# Side-chain swaps at a nanobody interface with a bacterial acetyltransferase

The target was an acetyltransferase from Alphaproteobacteria, possibly a single domain of the full protein.

Target sequence: MNADDAPIFGLRHRLTRMAWGITWMLLASWTQPFHGWRRFLLRVFGAKVGRGVYVAPSARIWYPGTLTLKDFCAIADHADIYSMGEIVIGRHAVISKRAHICTGTHDINDTRFQLTTAPIHIGDYAWIAADAFVGPGVTVGEGAVLGTHAVTVKDLAPWTVYIGNPCREIKKRKSFERHDEPVRGWRESRRPAGG

Starting nanobody: QVQLQESGGGLVQAGGSLRLSCAASGRSYSILLVGWYRQAPGKERELVATIFDDGDTYYADSVRGRFTIARDNAKNTVYLQMNSLNPEDTAVYYCNAMVEDRPIGLKDDYWGQGTQVTVSS

Structure prediction before any mutation:
């Protein structure tokens, strides 16, 4: 086995990930009302977590050590944050239910089928809708919207709406002036949906 | 919160037409777009058509020219007119509304319960 096929991560990293998974399952996955506790656990395991960040108890974070969550962003139920590489999620960005933010892939054109990673940056105010997929190395521009069930493996322009699989640029999102109103509902409304 | 109710599904012969409705209720935030999706047995859910708050529309290649999405603002309802149906259009059809409370606030999407469309040969 050569370096291209070798485990990307050493034993210490793998043990840390195992400890993280167990810790989240046992101490966080049932803690719906305790938002600060989940942020604390993420920080202890190396994530950079800003003020007012929401992470659903059912969210799956592969490894906190490469994750940055800026102020007031949200990760909703069952979102899969596959942080093999670095992931940065901007202020007020929303990662909706069951969305996939995936920094890793295999090169299917290489007979060795090697695992590769590339960082993902989700801009401030971006919205990754339910069941959407963001692939490795993608930069999602400030205020961009990736629609429900949409898939991107390419960068998204700021303040632009993309839909479909594969996604297509459909229109500019109406930009908005910043507003000082508190973020309402998403923190209190992140209880498991009845549907 | 926004609640969505689909209707208009049913059984139709190939070449026929159906009109699906998605009625939105609840007082809530600005709806950015409404999309129709479909899921055939054993397949992944796929986008069929989208209508935006300004009236712009989008259609998947598989339905282009056969399906038309339209909105009735007075009834707060989005319609999907499906013409020239073929058996491959058989699926459960769902509407989805992407809701945005600008500039900061609730950003979520809501699904209806789905309506079955069956096209017989």
């Amino acid at each position: 086995m050569n370096a291209d096929d070798a485990p990307i991560f050493g034993l210490r990293h793998r043990l840390t990930r195992m400890a993280w998974g167990i810790t989240w399952m046992l101490l966080a996955s049932w803690t719906q009302p305790f938002h600060g506790w989940r942020r604390f656990l993420l920080r202890v395991f190396g994530a950079k977590v800003g003020r007012g960040v929401y992470v659903a108890p059912s969210a799956r974070i592969w490894y906190p050590g490469t994750l940055t969550l800026k102020d007031f962003c949200a990760i909703a139920d069952h979102a899969d944050i596959y942080s093999m590489g670095e992931i940065v999620i901007g202020r007020h960005a929303v990662i909706s239910k069951r969305a996939h933010i995936c920094t890793g892939t295999h090169d299917i054109n290489d007979t060795r089928f090697q695992l590769t990673t590339a960082p993902i940056h989700i801009g401030d105010y971006a919205w990754i809708a339910a069941d959407a997929f963001v692939g490795p190395g993608v930069t999602v521009g400030e205020g961009a919207v990736l629609g429900t069930h949409a898939v991107t493996v390419k960068d998204l322009a700021p303040w632009t709406v993309y839909i479909g699989n594969p996604c297509r640029e459909i229109k500019k999102r109406k930009s908005f002036e910043r507003h000082d109103e508190p973020v309402r509902g998403w923190r209190e409304s992140r209880r498991p949906a009845g549907g | 919160q926004v609640q969505l109710q689909e209707s208009g599904g049913g059984l139709v012969q190939a070449g026929g037409s159906l009109r699906l409705s998605c009625a939105a209720s609840g007082r809530s935030y600005s709806i950015l777009l409404v999309g129709w999706y479909r899921q055939a047995p054993g397949k992944e859910r796929e986008l069929v058509a989208t209508i935006f708050d300004d009236g712009d529309t989008y259609y998947a290649d598989s339905v282009r020219g056969r399906f038309t999405i339209a909105r009735d603002n007075a009834k707060n309802t989005v319609y999907l007119q499906m013409n020239s149906l073929n058996p491959e259009d058989t699926a459960v059809y769902y509407c989805n509304a992407m809701v945005e409370d600008r500039p900061i606030g609730l950003k979520d999407d809501y699904w209806g319960q789905g309506t079955q469309v069956t096209v017989s040969s």

The site combined target strands bearing Val161, Ile163, Arg168, Ile170 and Lys171 with loops bearing Trp127, Thr148 and Arg173. Residues are numbered sequentially along each chain, not by an antibody scheme.

All structures and binding outcomes described here were computed predictions, not measurements. Each candidate carried one swap in the binder and was compared with the best design so far, from which it was made.

## CDR3 and CDR1 against the target's loops and strands

The first candidate swapped binder Gly105, which had no consistent partner on the target, to Asp. Predicted affinity rose sharply, and the swap was kept. The binder repositioned, and Asp105 hydrogen-bonded to target His92 and lay against target Pro182. The side chain may have anchored CDR3 while limiting the flexibility that glycine allows.

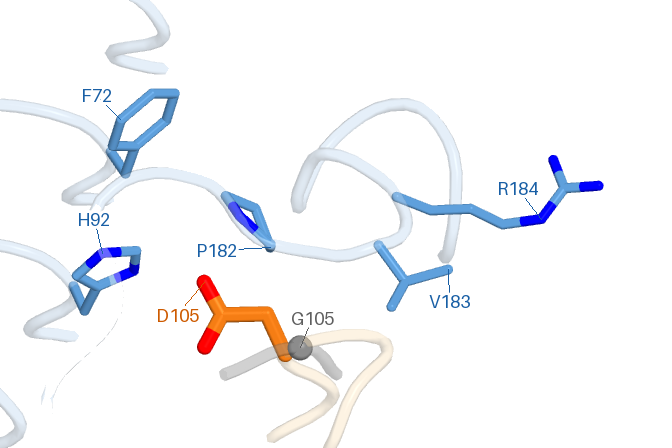
Gly105 to Asp near target His92 and Pro182, with the old residue in gray, the new in orange and the target's residues in blue. The close-ups each come from a single predicted structure, whose polar contacts are dashed; a bond that most other predictions lack is treated as absent in the text.

In CDR1, Leu32 rested against target Trp127 and was changed to Phe. The modelled interface improved, making this the best design so far. Phe32 reached target Val161 as well as Trp127, and binder Arg102 gained a hydrogen bond to the backbone of target Lys174. An aromatic ring probably covered this hydrophobic patch more fully.

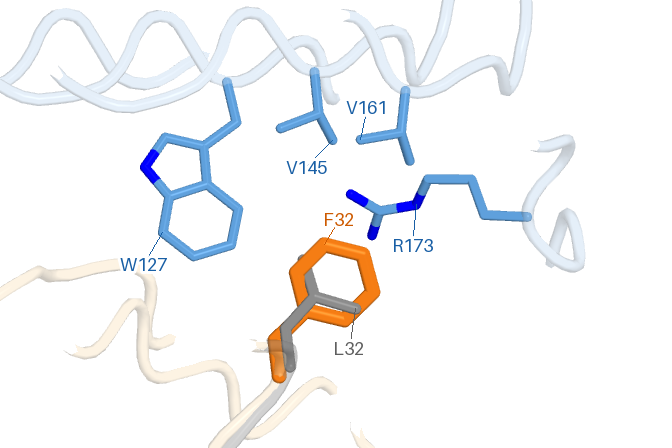
Leu32 to Phe, with target Trp127, Val145, Val161 and Arg173.

## The CDR contacts around target Lys171, Ile163 and Trp127

Binder Phe52, which lay across target Val161, Ile170 and Lys171, was swapped to Asp. The candidate was predicted to bind far worse and was dropped. Asp52 and binder Asp53 formed salt bridges with Lys171, but binder Asp56 lost its own, and position 52 no longer met Val161 or Ile170. Extra charge apparently could not replace hydrophobic coverage.

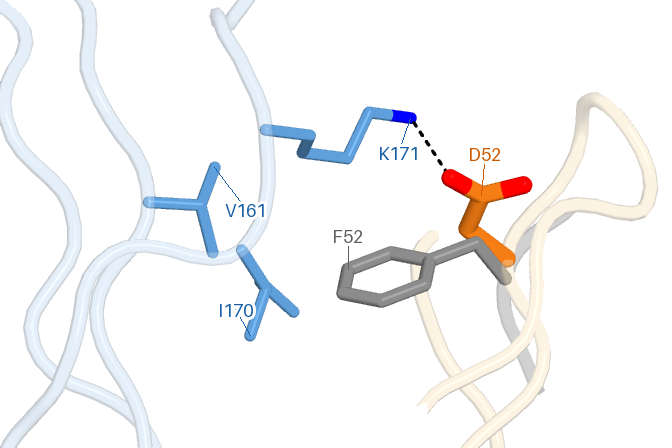
Phe52 to Asp, with target Val161, Ile170 and Lys171.

Lys107 to Pro altered a CDR3 residue lying against target Val94 and Trp127. The swap was predicted to weaken binding and was not kept. Proline retained both contacts, but the binder moved, its Asp105 left target His92, and its Arg102 lost the bond to target Lys174. Proline's constrained backbone may have distorted the loop.

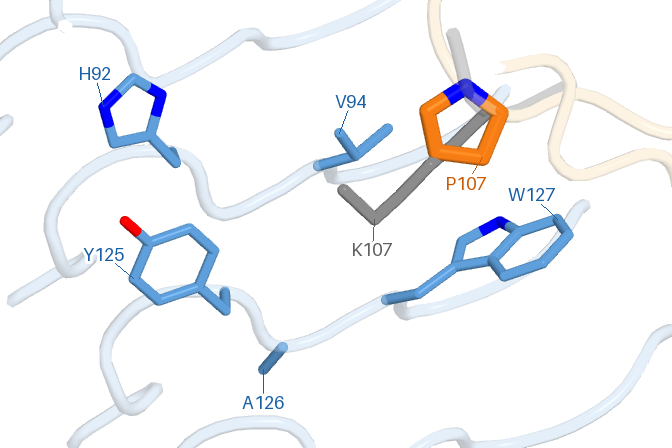
Lys107 to Pro, with target His92, Val94 and Trp127.

In CDR2, Thr50 touched target Ile163 and was replaced by Asn. Predicted affinity fell steeply, so threonine stayed. Asn50 only grazed Ile163, and the binder settled differently, without its hydrogen bonds to target His92 and Lys174. A longer, more polar side chain was probably hard to accommodate beside isoleucine.

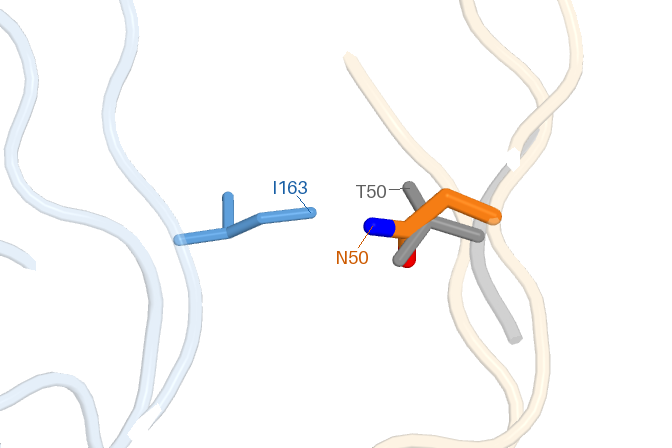
Thr50 to Asn beside target Ile163.

Binder Glu100, which formed a salt bridge with target Arg173 and touched target Trp127, was swapped to Phe. The modelled interface deteriorated greatly, and the candidate was set aside. The ring still met Trp127, but the salt bridge vanished and the binder was displaced, suggesting that charge pairing mattered more here than hydrophobic bulk.

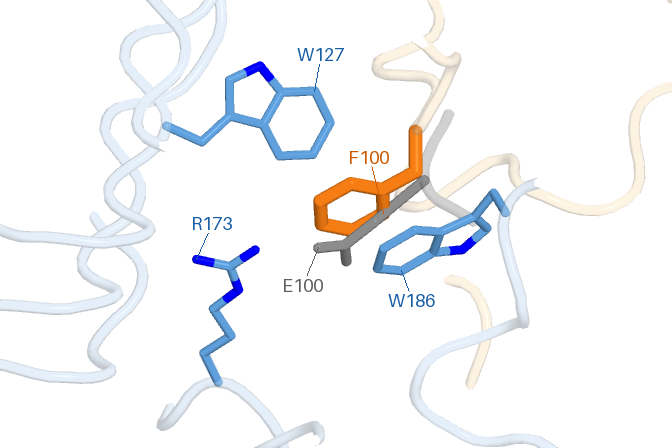
Glu100 to Phe, with target Trp127, Arg173 and Trp186.

Phe32 to Tyr added a hydroxyl to the binder ring that touched target Trp127 and Val161. Predicted binding was essentially unchanged, and Phe was retained. Tyr32 met Val161 but not Trp127, so contact with the tryptophan seemed dispensable at this position.

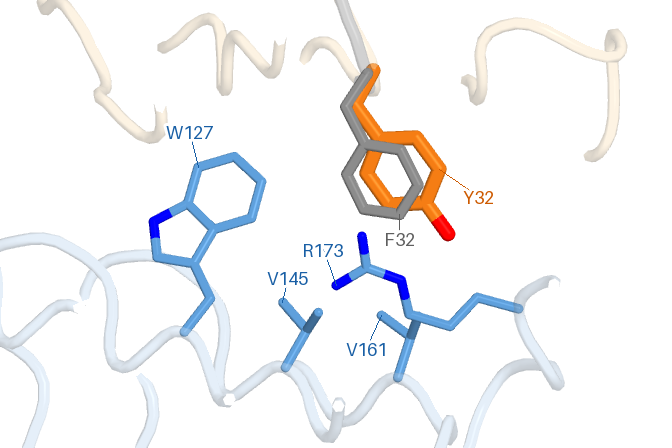
Phe32 to Tyr near target Trp127 and Val161.

Asp54 in CDR2, a salt-bridge partner of target Lys171, was changed to Leu. The result was expected to be a much weaker binder and was discarded. Leucine hardly reached the lysine, and the binder moved, losing CDR3 contacts with target His92 and Lys174. The charge pair probably helped to orient the whole nanobody.

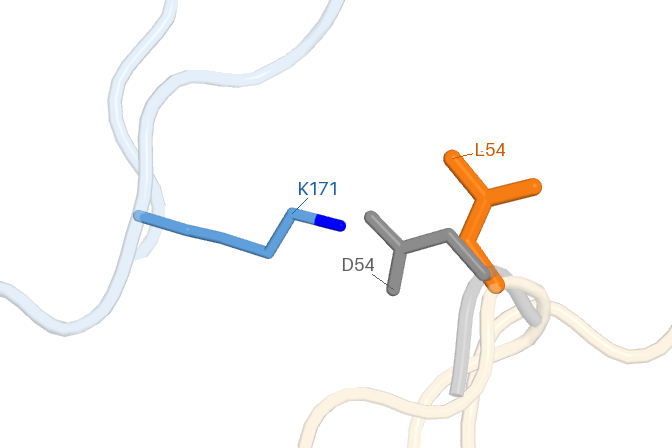
Asp54 to Leu beside target Lys171.

## The target's Thr148 loop and nearby strands

At the base of CDR3, Asn96 sat against target Thr148 and hydrogen-bonded to it. Its swap to Leu was predicted to weaken binding greatly and was rejected. Leu96 kept the contact without the bond. In the altered arrangement, binder Arg45 left target His149, while binder Leu106 met target Tyr54 and Ala74. Because Asn and Leu are similar in size, the missing polar group was the likely cause.

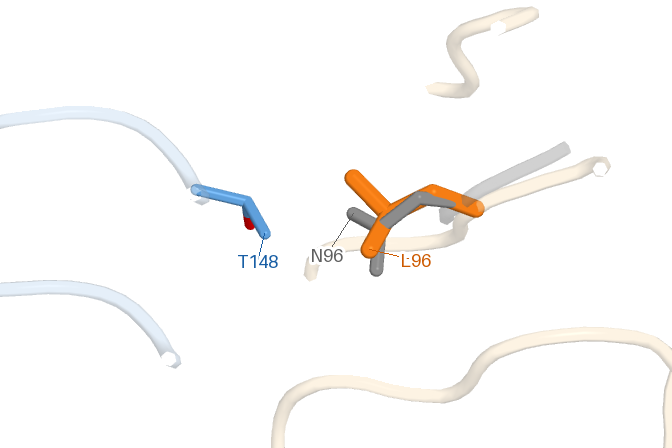
Asn96 to Leu beside target Thr148.

Binder Tyr58, which spanned target Ile163 and Ile170, was swapped to Leu. Predicted affinity fell substantially, and tyrosine stayed. Leu58 reached only Ile170, and the binder reoriented, bringing its Ile31, Val34 and Arg71 against target Trp186. These new contacts apparently did not compensate for losing a broad ring over both isoleucines.

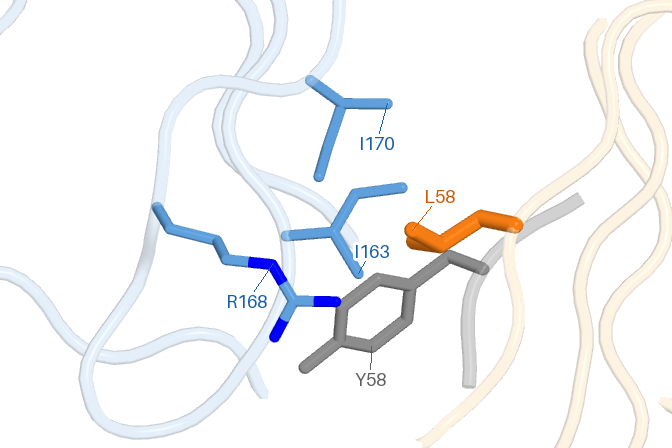
Tyr58 to Leu, with target Ile163, Arg168 and Ile170.

Met98 to Leu changed a CDR3 side chain nestled against target Trp127, Ala129 and Gly147. This candidate was predicted to bind much worse and was not pursued. Leu98 kept the first two contacts but missed Gly147, and the displaced binder lost its bonds to target His92 and Lys174. Methionine's long, unbranched chain probably fitted where branched leucine could not.

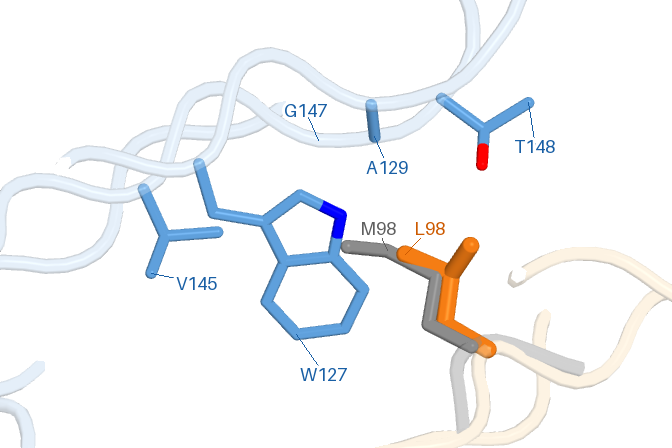
Met98 to Leu, with target Trp127, Ala129 and Gly147.

## Along the CDR3 loop

Binder Pro103, which only brushed target Val183, was swapped to Arg. The swap was predicted to strengthen binding and was carried forward. Arg103 found no lasting partner on the target, so the contacts did not explain the gain. Removing proline may have relaxed the loop.

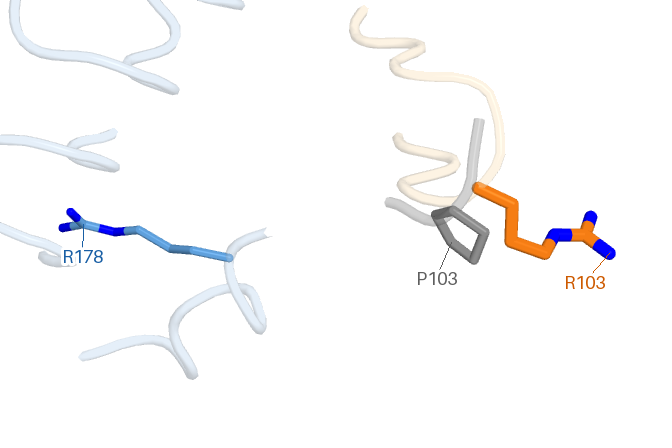
Pro103 to Arg, shown with target Arg178.

Binder Lys107, now hydrogen-bonded to the backbone of target His92 as well as touching target Val94 and Trp127, was changed to Tyr. Predicted affinity held about level, and lysine was retained. Tyr107 kept the nonpolar contacts without the bond, while binder Asp109 gained a hydrogen bond to target Thr148. Together with the proline result, this suggested that backbone geometry mattered more here than charge.

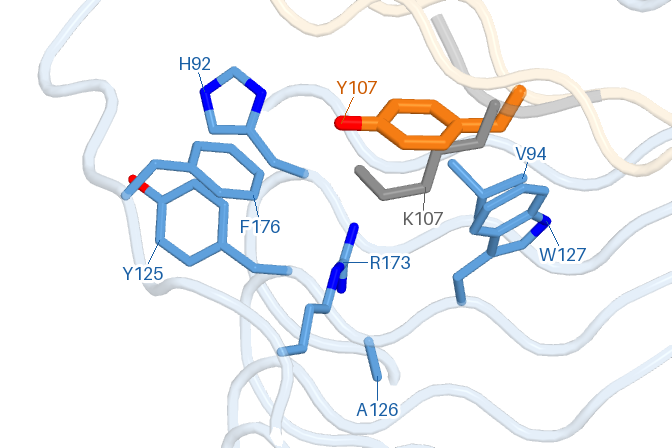
Lys107 to Tyr, with target His92, Val94 and Trp127.

Binder Arg102 bonded to the backbone of target Lys174 and leaned on target Phe176, while lying near the like charge of target Arg173. With Arg102 to Ala, the modelled interface deteriorated, and the swap was dropped. Alanine made no persistent contact, implying that arginine's interactions had outweighed any repulsion.

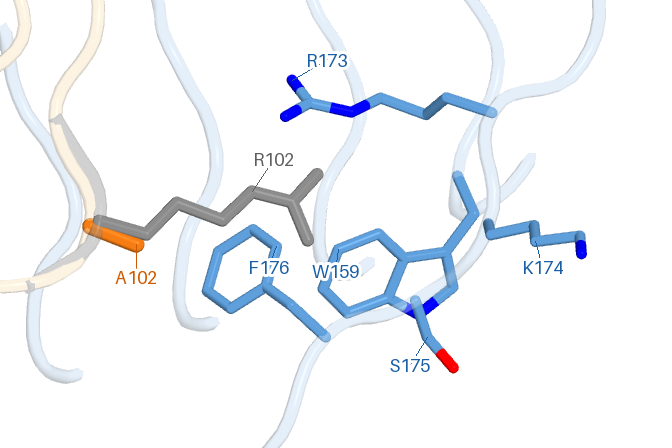
Arg102 to Ala, with target Arg173, Lys174 and Phe176.

Val99 to Ala shortened a binder side chain in marginal contact with target Trp127. The candidate was predicted to bind about equally well and was not adopted. Ala99 was just as peripheral, which probably explained the tolerance. Binder Asp105 gained contacts with target Gly185 and Trp186 without evident benefit.

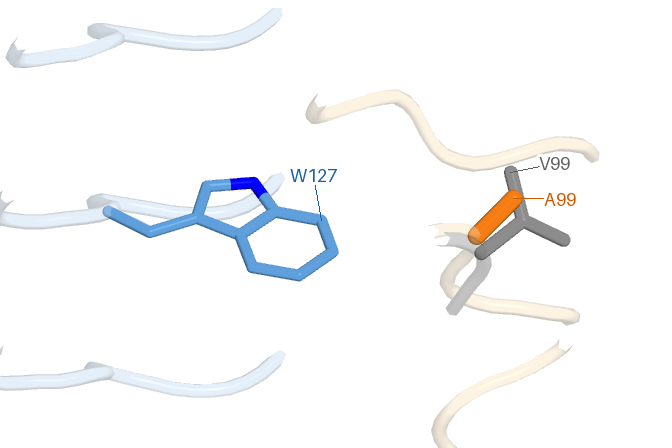
Val99 to Ala near target Trp127.

## CDR2 and CDR1 over the hydrophobic strand residues

Binder Thr50, still against target Ile163, was swapped to Ala. Predicted binding changed little, and threonine remained. Ala50 scarcely reached Ile163, much like Asn50 before it. The earlier penalty therefore seemed to stem from asparagine's size or polarity rather than from the lost contact.

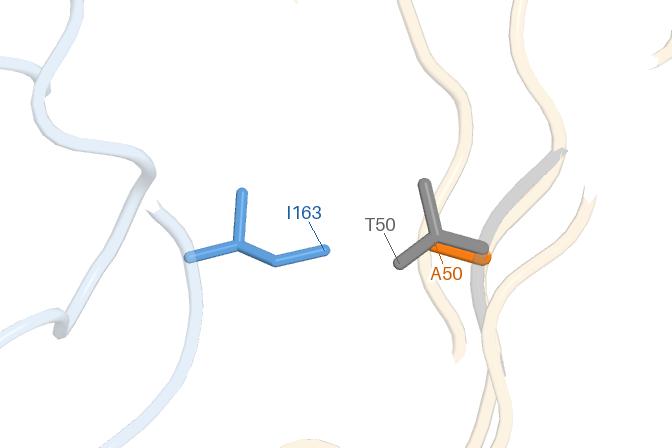
Thr50 to Ala beside target Ile163.

Binder Phe32, which in the best design so far touched only target Val161, was enlarged to Trp. The candidate was expected to be a comparable binder, and Phe was kept. Trp32 reached target Trp127, Val145, Val161 and Arg173, while binder Tyr58 lost a hydrogen bond to target Arg168. Either these changes offset each other, or a ring on Val161 already supplied most of the benefit.

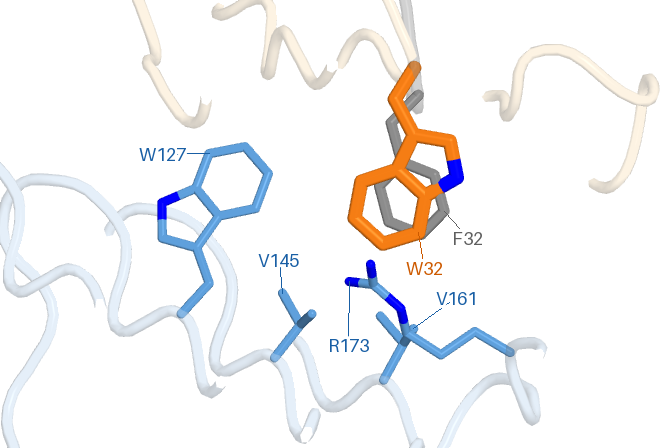
Phe32 to Trp, with target Trp127, Val145, Val161 and Arg173.

## The interface as a whole

The best design overall combined Gly105 to Asp, Leu32 to Phe and Pro103 to Arg. It was predicted to bind far better than the starting nanobody, and its interface was modelled with confidence.

Final sequence: QVQLQESGGGLVQAGGSLRLSCAASGRSYSIFLVGWYRQAPGKERELVATIFDDGDTYYADSVRGRFTIARDNAKNTVYLQMNSLNPEDTAVYYCNAMVEDRRIDLKDDYWGQGTQVTVSS

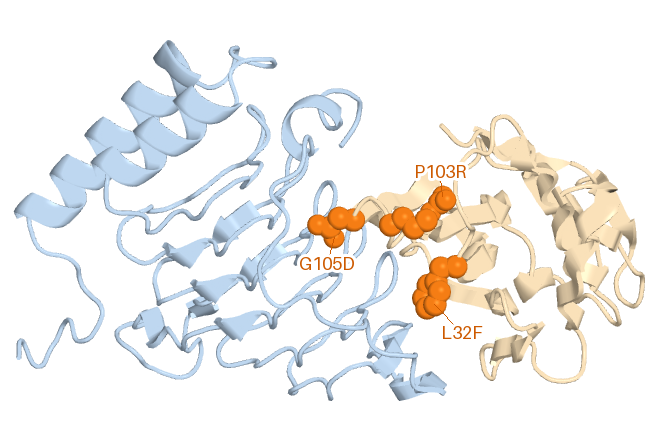
The final complex, with the target in pale blue, the binder in pale orange and the side chains that differ from the start as orange spheres.

The predictions favored a binder that covered the target's Val161, Ile163 and Ile170 with aromatic rings: Phe52, Tyr58, and Phe, Tyr or Trp at position 32. They also favored flexible Met98 against target Trp127, Ala129 and Gly147. The preferred polar pairings joined binder Asp54 to target Lys171, binder Glu100 to target Arg173, binder Asn96 to target Thr148, and binder Asp105 to target His92. In CDR3, Arg was preferred to Ala at 102, where it reached target Lys174 and Phe176, and to Pro at 103, for unclear reasons.

Ala at binder position 50 or 99 and Tyr at 107 were each tolerated. The changes to avoid, by these predictions, were hydrophobic replacements for the polar residues at 54, 96 and 100, Asp at 52, Leu at 58 or 98, Asn at 50 and Pro at 107.